Mutating a minibinder against nucleoid-associated protein KY440_08315

Target, from Actinomycetota (possibly a single domain of the protein): MQQLMKQAQKMQQQLAQAQEQLAATEVSGTAGGGLVTATVTGSGEVLAVKIDPKAVDPDDVESLEDLVVAAIRDAASNAQELQQTTMGPLAGGLGGLGLPGM

Starting binder, 78 residues: SDDDDDARRQAFFRAVLARARALFEGIERESRDPHDRRVARRALRALDEIEDIVDDNPKLTIVQFLEIALNKLIPAFQ

A model of the two together, with the target as the first chain:
Amino acid sequence: MQQLMKQAQKMQQQLAQAQEQLAATEVSGTAGGGLVTATVTGSGEVLAVKIDPKAVDPDDVESLEDLVVAAIRDAASNAQELQQTTMGPLAGGLGGLGLPGM
Amino acid sequence: SDDDDDARRQAFFRAVLARARALFEGIERESRDPHDRRVARRALRALDEIEDIVDDNPKLTIVQFLEIALNKLIPAFQ
Repeated sequence: MQQLMKQAQKMQQQLAQAQEQLAATEVSGTAGGGLVTATVTGSGEVLAVKIDPKAVDPDDVESLEDLVVAAIRDAASNAQELQQTTMGPLAGGLGGLGLPGM
Repeated sequence: SDDDDDARRQAFFRAVLARARALFEGIERESRDPHDRRVARRALRALDEIEDIVDDNPKLTIVQFLEIALNKLIPAFQ
């Protein structure tokens, strides 16, 4: 049982370190072939949206709104992929907590 | 797609939890140490809570899963 606590404490330290790394990393997403770009952190906080003026039609604001949502969703999906790559091995270790020498 | 990614994460979380559950069920059933059996029972209750959260949150991220799982399991080991 002491090995179990040591392993869990190590995982907690690794999680904290990975969360700091994710918060410091920027991930982008796009829509409309690059007309709209969103930037988020690896933890999913939205930092910026950049809109190419070519995407702006005052008579069709709904299309721009759709592109902005799509770009943010693309960025969030890419951030989730980064989280999976960063955390996947750590999460897999959780299933082994009960094993001696894990 | 987003739905496929959500399902893949959910399946991964459930596989991790199932493996952990099997190990603690084995300890509860077979350990001669009463302390180890008490730890296993607390861990199994924590796993029940984690499973409910996973089932109730189809968009749960791996970071959220790890935070929740460790916060609920570590006290069971003490």

The site is largely helical. Binder helix 3 lies against a mostly nonpolar target surface that includes Met5, Ala8, Met11, Leu15, Met87 and Ala91. Helix 1 runs from the target's polar Gln80 and Glu81 toward Leu94 and Leu99, and helix 2 reaches the target's Met1. All structures and binding effects here are computed predictions, not measurements.

Each mutant is built on the running best and compared with it. Mutated residues belong to the binder, and the residues they touch belong to the target.

1. Val16→Ile and Gln78→Ala alter a helix 1 contact with Leu94 and a terminal contact with Met5. The mutant ranks better, and both mutations are kept. Ile16 reaches Ala91 and Gly92 as well as Leu94, while Ala78 only grazes Met5. Isoleucine's extra carbon may fill space beside those small target residues.

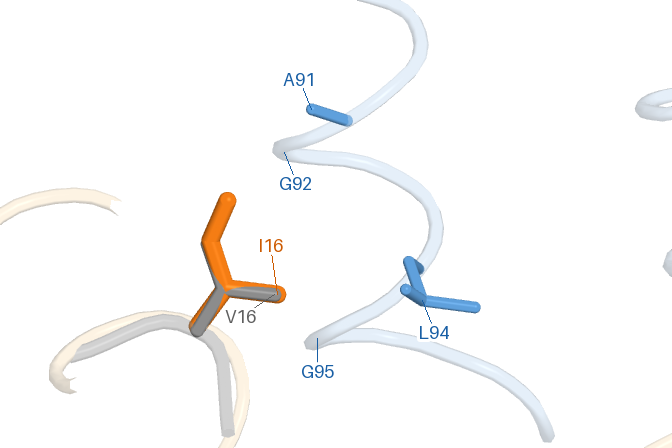
Val16→Ile beside target Ala91, Gly92 and Leu94, with the old side chain gray, the new one orange and target residues blue. Dashes in these pictures mark polar contacts in a single prediction; the text follows the consensus of the predictions, so the two can differ.

2. Ile62→Lys and Leu73→Ile both fall in helix 3, where Ile62 rests against Gln83, Gln84, Met87 and Ala91, and Leu73 skims Leu94 and Leu97. The result is a large predicted loss. Lys62 retains only Ala91, and Ile73 has no lasting contact. A charge probably suits the partly nonpolar patch around Met87 poorly.

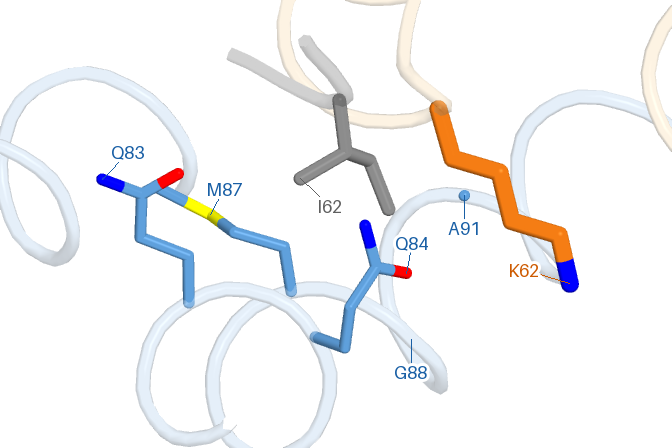
Ile62→Lys with target Gln83, Gln84, Met87 and Ala91.

3. Ile62→Glu places an acid at the same patch, and Ala78→Asn changes the residue grazing Met5. Computed binding goes down sharply. Glu62 holds Gln84 and Met87 but loses Gln83 and Ala91, while Asn78 stays peripheral. With either charge faring badly, the loss of isoleucine's hydrophobic surface is a likely cause.

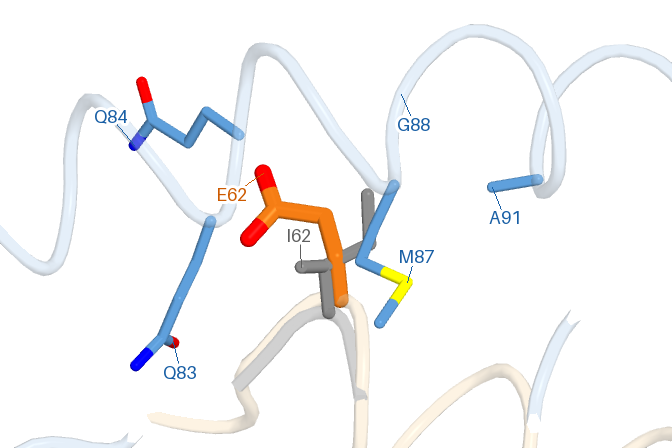
Ile62→Glu with target Gln83, Gln84, Met87 and Ala91.

4. Ala20→Val enlarges a helix 1 residue lightly touching Leu94 and Gly95, and Leu66→Asn changes a helix 3 residue nestled among Leu15, Met87, Leu90 and Ala91. This mutant ranks far worse. It cannot be placed reliably on the target, so its contacts are unknown. Burying a polar amide among nonpolar groups could be costly.

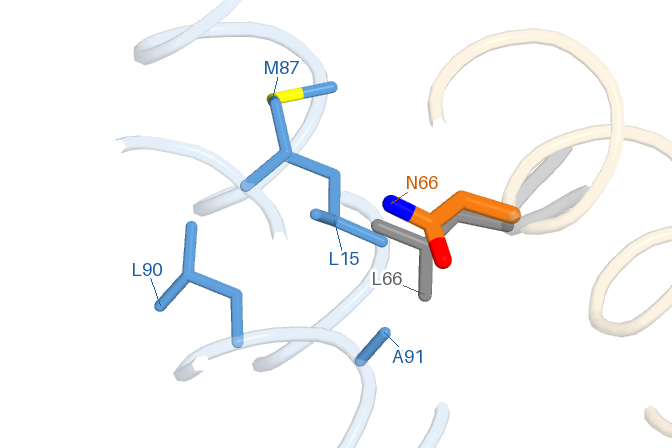
Leu66→Asn with target Leu15, Met87, Leu90 and Ala91.

5. Ile16→Tyr and Ala20→Leu add bulk where helix 1 meets the target between Ala91 and Gly95. The modelled interaction gets much weaker. Tyr16 hydrogen-bonds to the Ala91 backbone but gives up Gly92 and Leu94, while Leu20 meets Leu94. Binder Phe12, Arg19 and Ile62 also lose contacts, suggesting that the larger groups disturb a close fit.

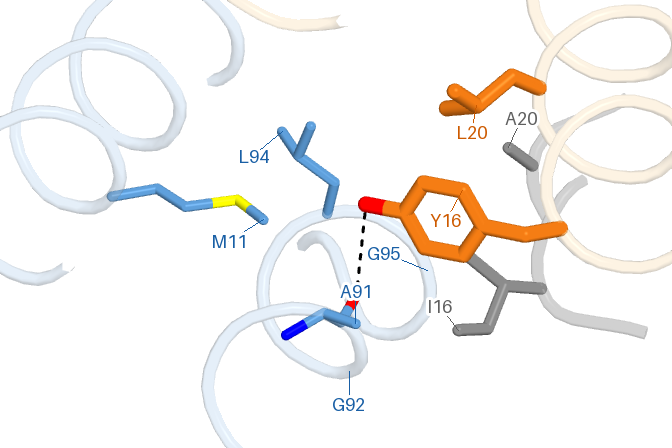
Ile16→Tyr and Ala20→Leu with target Ala91, Gly92, Leu94 and Gly95.

6. Ile16→Ala trims the side chain covering Ala91, Gly92 and Leu94, and Leu23→Ile reshapes the one against Gly96 and Leu99. Together they are expected to hurt. Ala16 scarcely reaches the target, and Ile23 keeps only Leu99. Thinner packing along helix 1 is the likely cost.

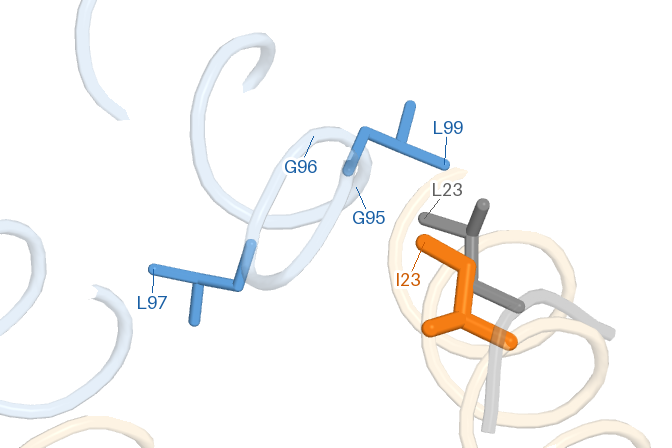
Leu23→Ile with target Gly96, Leu97 and Leu99.

7. Phe12→Leu removes a helix 1 ring lying over Gly88 and Ala91, while Ile62→Thr puts a smaller, polar residue at the Met87 patch. Computed binding goes down. Leu12 merely brushes Gln84. Thr62 keeps Met87 and hydrogen-bonds to Gln84, which apparently does not repay the packing lost across the pair.

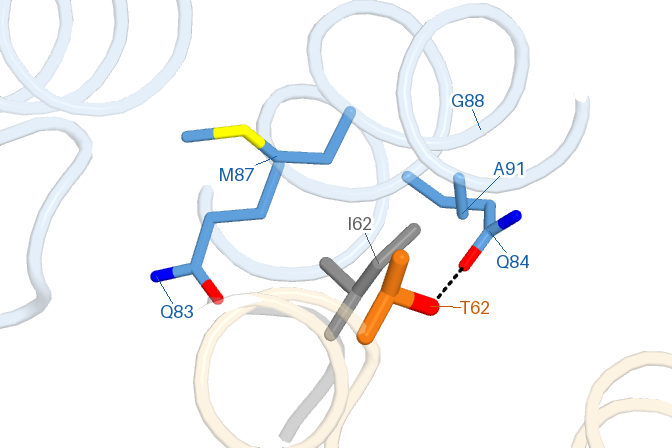
Ile62→Thr with target Gln83, Gln84, Met87 and Ala91.

8. Glu28→Leu changes a helix 1 residue with no stable target partner, and Phe77→Met replaces the helix 3 ring against Leu4, Met5, Ala8 and Leu97. The pair ranks worse. Leu28 stays off the interface, and Met77 retains just Leu4 and Met5. A flexible chain may cover this hydrophobic patch less well than a broad ring.

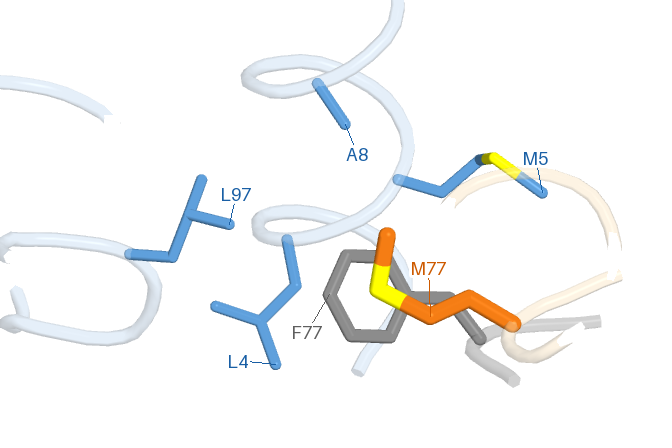
Phe77→Met with target Leu4, Met5, Ala8 and Leu97.

9. Asp36→Lys reverses a helix 2 charge beside Met1, and Leu70→Trp enlarges the helix 3 residue touching Ala8, Met11 and Gln12. A large predicted loss follows. No dependable bound arrangement emerges, so contacts cannot explain it. Tryptophan may be too bulky, though the charge reversal could also matter.

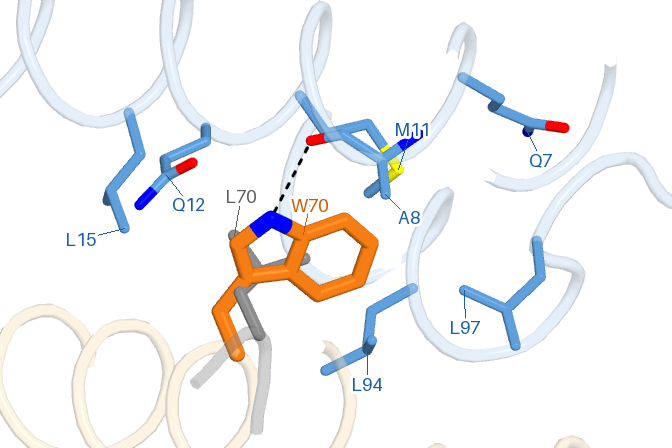
Leu70→Trp with target Ala8, Met11, Gln12 and Leu94.

10. Leu66→Phe brings a ring among Leu15, Met87, Leu90 and Ala91, and Leu73→Ile alters a faint contact with Leu94 and Leu97. The modelled interaction gets weaker. Phe66 keeps its partners and adds Leu94, which Ile73 only grazes. Contacts shift elsewhere, with binder Phe24 losing Leu4 and binder Ile62 losing Ala91, so the ring may fit at its neighbours' expense.

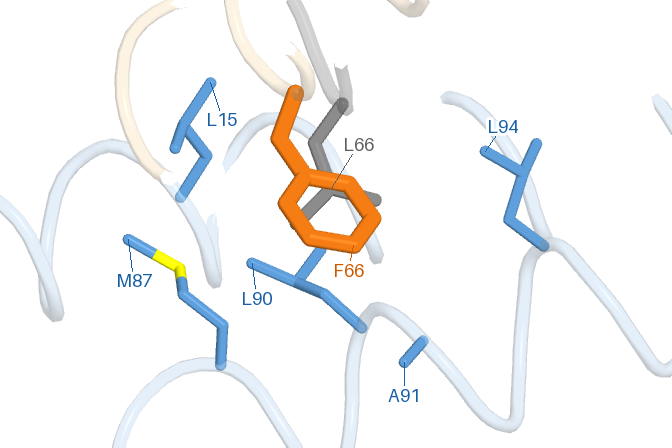
Leu66→Phe with target Leu15, Met87, Leu90 and Leu94.

11. Ile16→Ala again shortens the residue over Ala91, Gly92 and Leu94, now with Ile74→Phe at a helix 3 position touching Met5, Ala8 and Gln12. Computed binding drops steeply. Ala16 makes only faint contact, and Phe74 trades target Met5 for Gln9. Losing hydrophobic partners on both helices plausibly contributes.

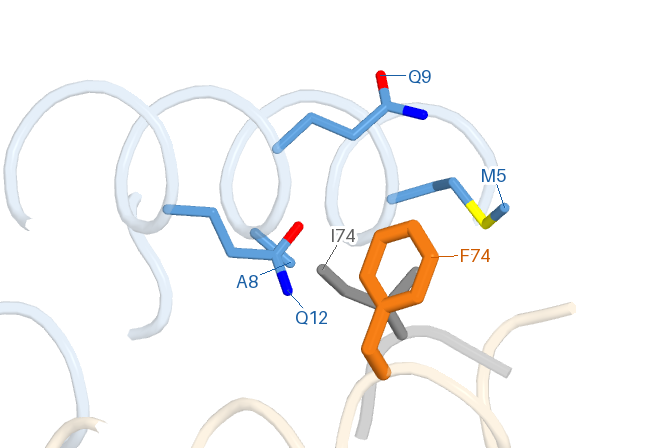
Ile74→Phe with target Met5, Ala8, Gln9 and Gln12.

12. Phe65→Tyr adds a hydroxyl to the helix 3 ring against Leu94, and Leu70→Val shortens the residue spanning Ala8, Met11 and Gln12. The combination is expected to hurt badly. Tyr65 no longer holds the target, and Val70 loses Ala8. Added polarity and reduced reach may both loosen the nonpolar interface.

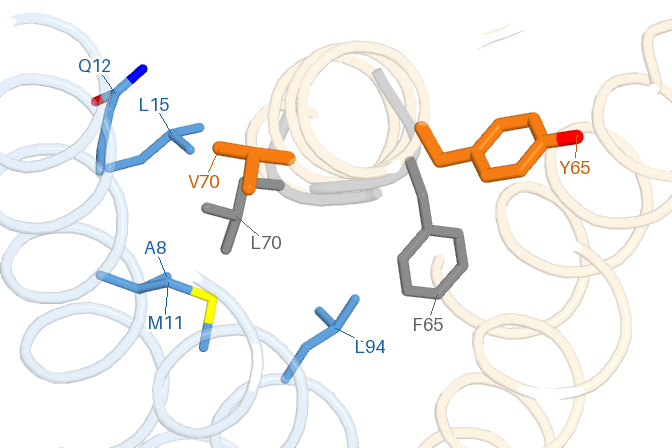
Leu70→Val and Phe65→Tyr with target Ala8, Met11, Gln12 and Leu94.

13. Arg9→Glu replaces a helix 1 hydrogen-bond donor to Gln80, and Ala20→Thr alters the light contact with Leu94 and Gly95. Computed binding is about unchanged, and neither mutation is kept. Glu9 lies against Gln84, and Thr20 hydrogen-bonds to the Leu94 backbone. These contacts may offset the lost bond.

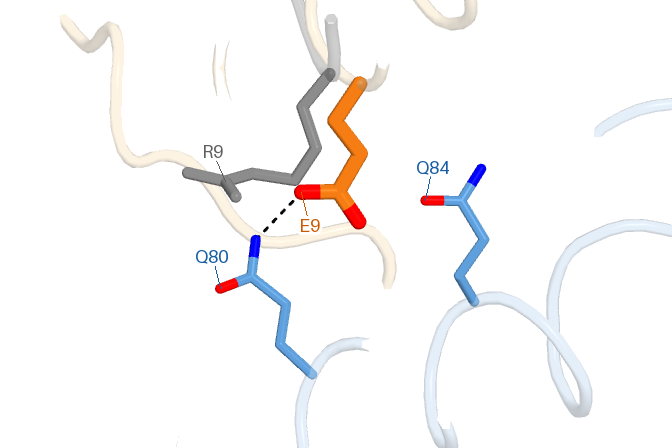
Arg9→Glu with target Gln80 and Gln84.

14. Arg9→Asn shortens the same partner of Gln80, while Phe24→Met replaces a helix 1 ring resting on Leu4. This gives a predicted loss. Asn9 hardly reaches Gln80 or Gln84, and Met24 only skims Met1, Leu4 and Leu97. Neither seems to supply a firm substitute for what is removed.

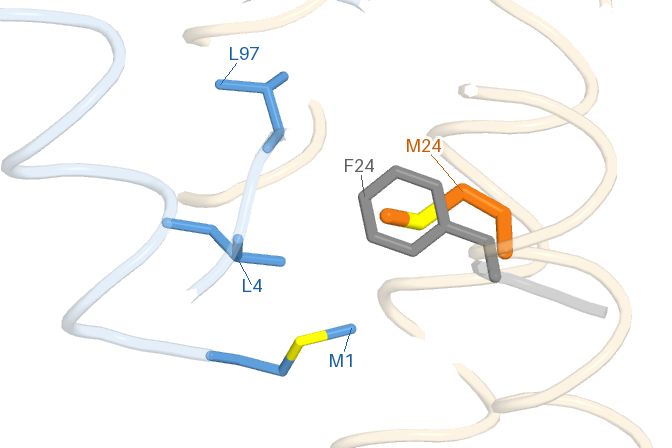
Phe24→Met with target Met1, Leu4 and Leu97.

15. Ile62→Val and Leu66→Glu change residues on successive turns of helix 3, both touching Met87 and Ala91. The mutant ranks far worse. Its position on the target is too uncertain to assign contacts. Stripping water from a carboxylate at position 66 would probably be expensive, although the shorter Val62 may contribute.

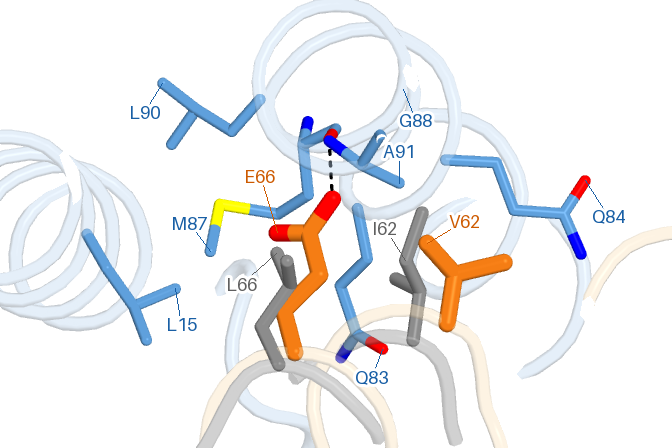
Leu66→Glu and Ile62→Val with target Leu15, Met87, Leu90 and Ala91.

16. Asp5→Arg reverses a helix 1 charge that sits near Glu81 without a stable contact, and Leu66→Val shrinks the residue among Leu15, Met87, Leu90 and Ala91. The modelled interaction gets stronger, and both mutations join the running best. Arg5 forms a salt bridge with Glu81 and a hydrogen bond to Ser77, and Val66 keeps leucine's partners. Binder Ala69 and Leu70 gain Leu94, though hydrogen bonds to target Gln12 and Gln19 disappear. Turning repulsion into attraction probably helps, and valine may let helix 3 settle closer.

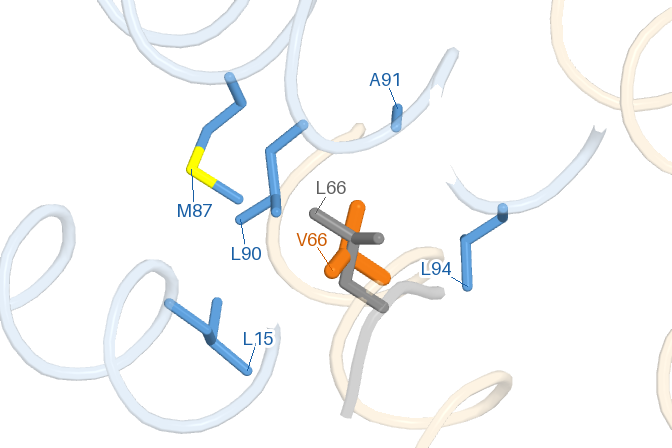
Leu66→Val with target Leu15, Met87, Leu90 and Ala91.

17. Phe12→Glu swaps the ring on Ala91 for an acid, and Thr61→Ser trims a loop residue brushing Gln83. Computed binding goes up, and both are carried forward. Glu12 hydrogen-bonds to Gln84, which binder Arg9 now touches too, while Ser61 remains marginal. Polar pairing may suit this glutamine-rich edge, though neither mutation is tested alone.

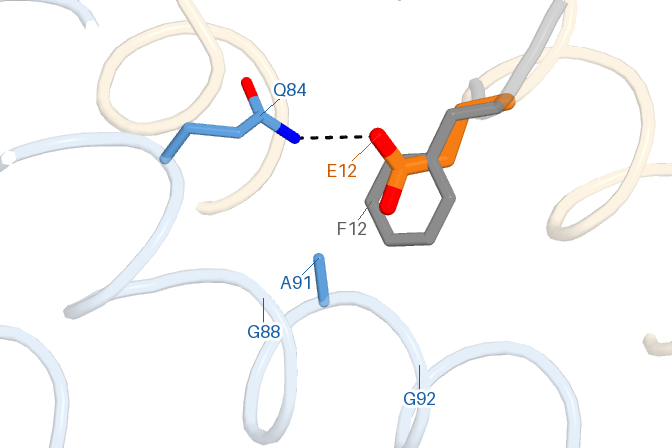
Phe12→Glu with target Gln84, Gly88 and Ala91.

18. Arg19→Lys changes the helix 1 residue against Gly95, and Ile62→Asn puts an amide among Gln83, Gln84, Met87 and Ala91. The predicted loss is large. Lys19 keeps Gly95, but Asn62 loses Gln83 and Ala91, and binder Arg9 and Glu12 lose their hydrogen bonds to the target. Ile62 may help hold that polar edge in place.

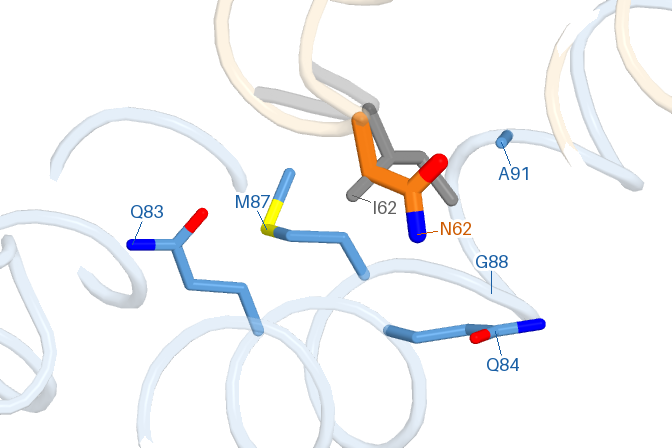
Ile62→Asn with target Gln83, Gln84, Met87 and Ala91.

19. Ser61→Lys lengthens the loop residue near Gln83, and Leu70→Val shortens the side chain now spanning Ala8, Met11, Gln12 and Leu94. The modelled interaction gets far weaker. Lys61 meets Gln80, Val70 retains only Gln12, and the binder loses its Arg5 salt bridge and Arg9 hydrogen bond. Valine again appears too short, and lysine may disturb the nearby arginines.

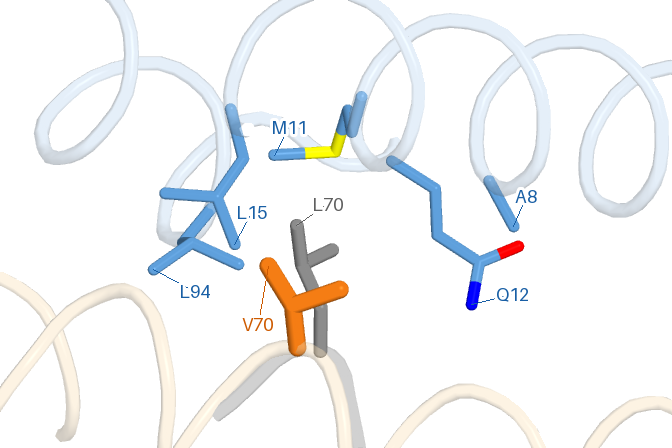
Leu70→Val with target Ala8, Met11, Gln12 and Leu94.

The overall best is mutant 17, carrying Asp5→Arg, Phe12→Glu, Val16→Ile, Thr61→Ser, Leu66→Val and Gln78→Ala. It ranks far better than the start, and its interface is predicted with confidence.

Final binder: SDDDRDARRQAEFRAILARARALFEGIERESRDPHDRRVARRALRALDEIEDIVDDNPKLSIVQFVEIALNKLIPAFA

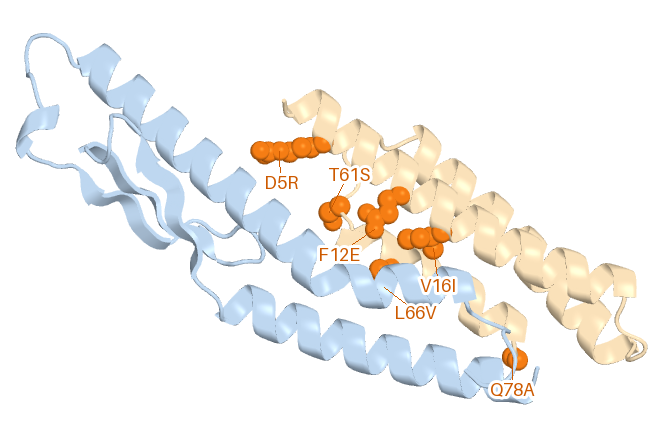
The final complex, with the target pale blue, the binder pale orange and side chains that differ from the start as orange spheres.

Because the mutations come in pairs, preferences at single positions are inferences. The predictions favor a closely fitted hydrophobic face on binder helix 3: isoleucine at 62 and a compact aliphatic residue at 66 against target Met87 and Ala91, phenylalanine at 65 against Leu94, and binder Leu70, Ile74 and Phe77 along the target's N-terminal helix. On helix 1 they favor mid-sized Ile16, with Leu23 and Phe24 extending the nonpolar surface. At the polar edge, they favor binder Arg5 opposite target Glu81, and binder Arg9 and Glu12 bonding to target Gln80 and Gln84. They argue against charged or polar residues at 62 and 66, aromatic bulk at 16, 66, 70 and 74, and shortened side chains at 16 and 70.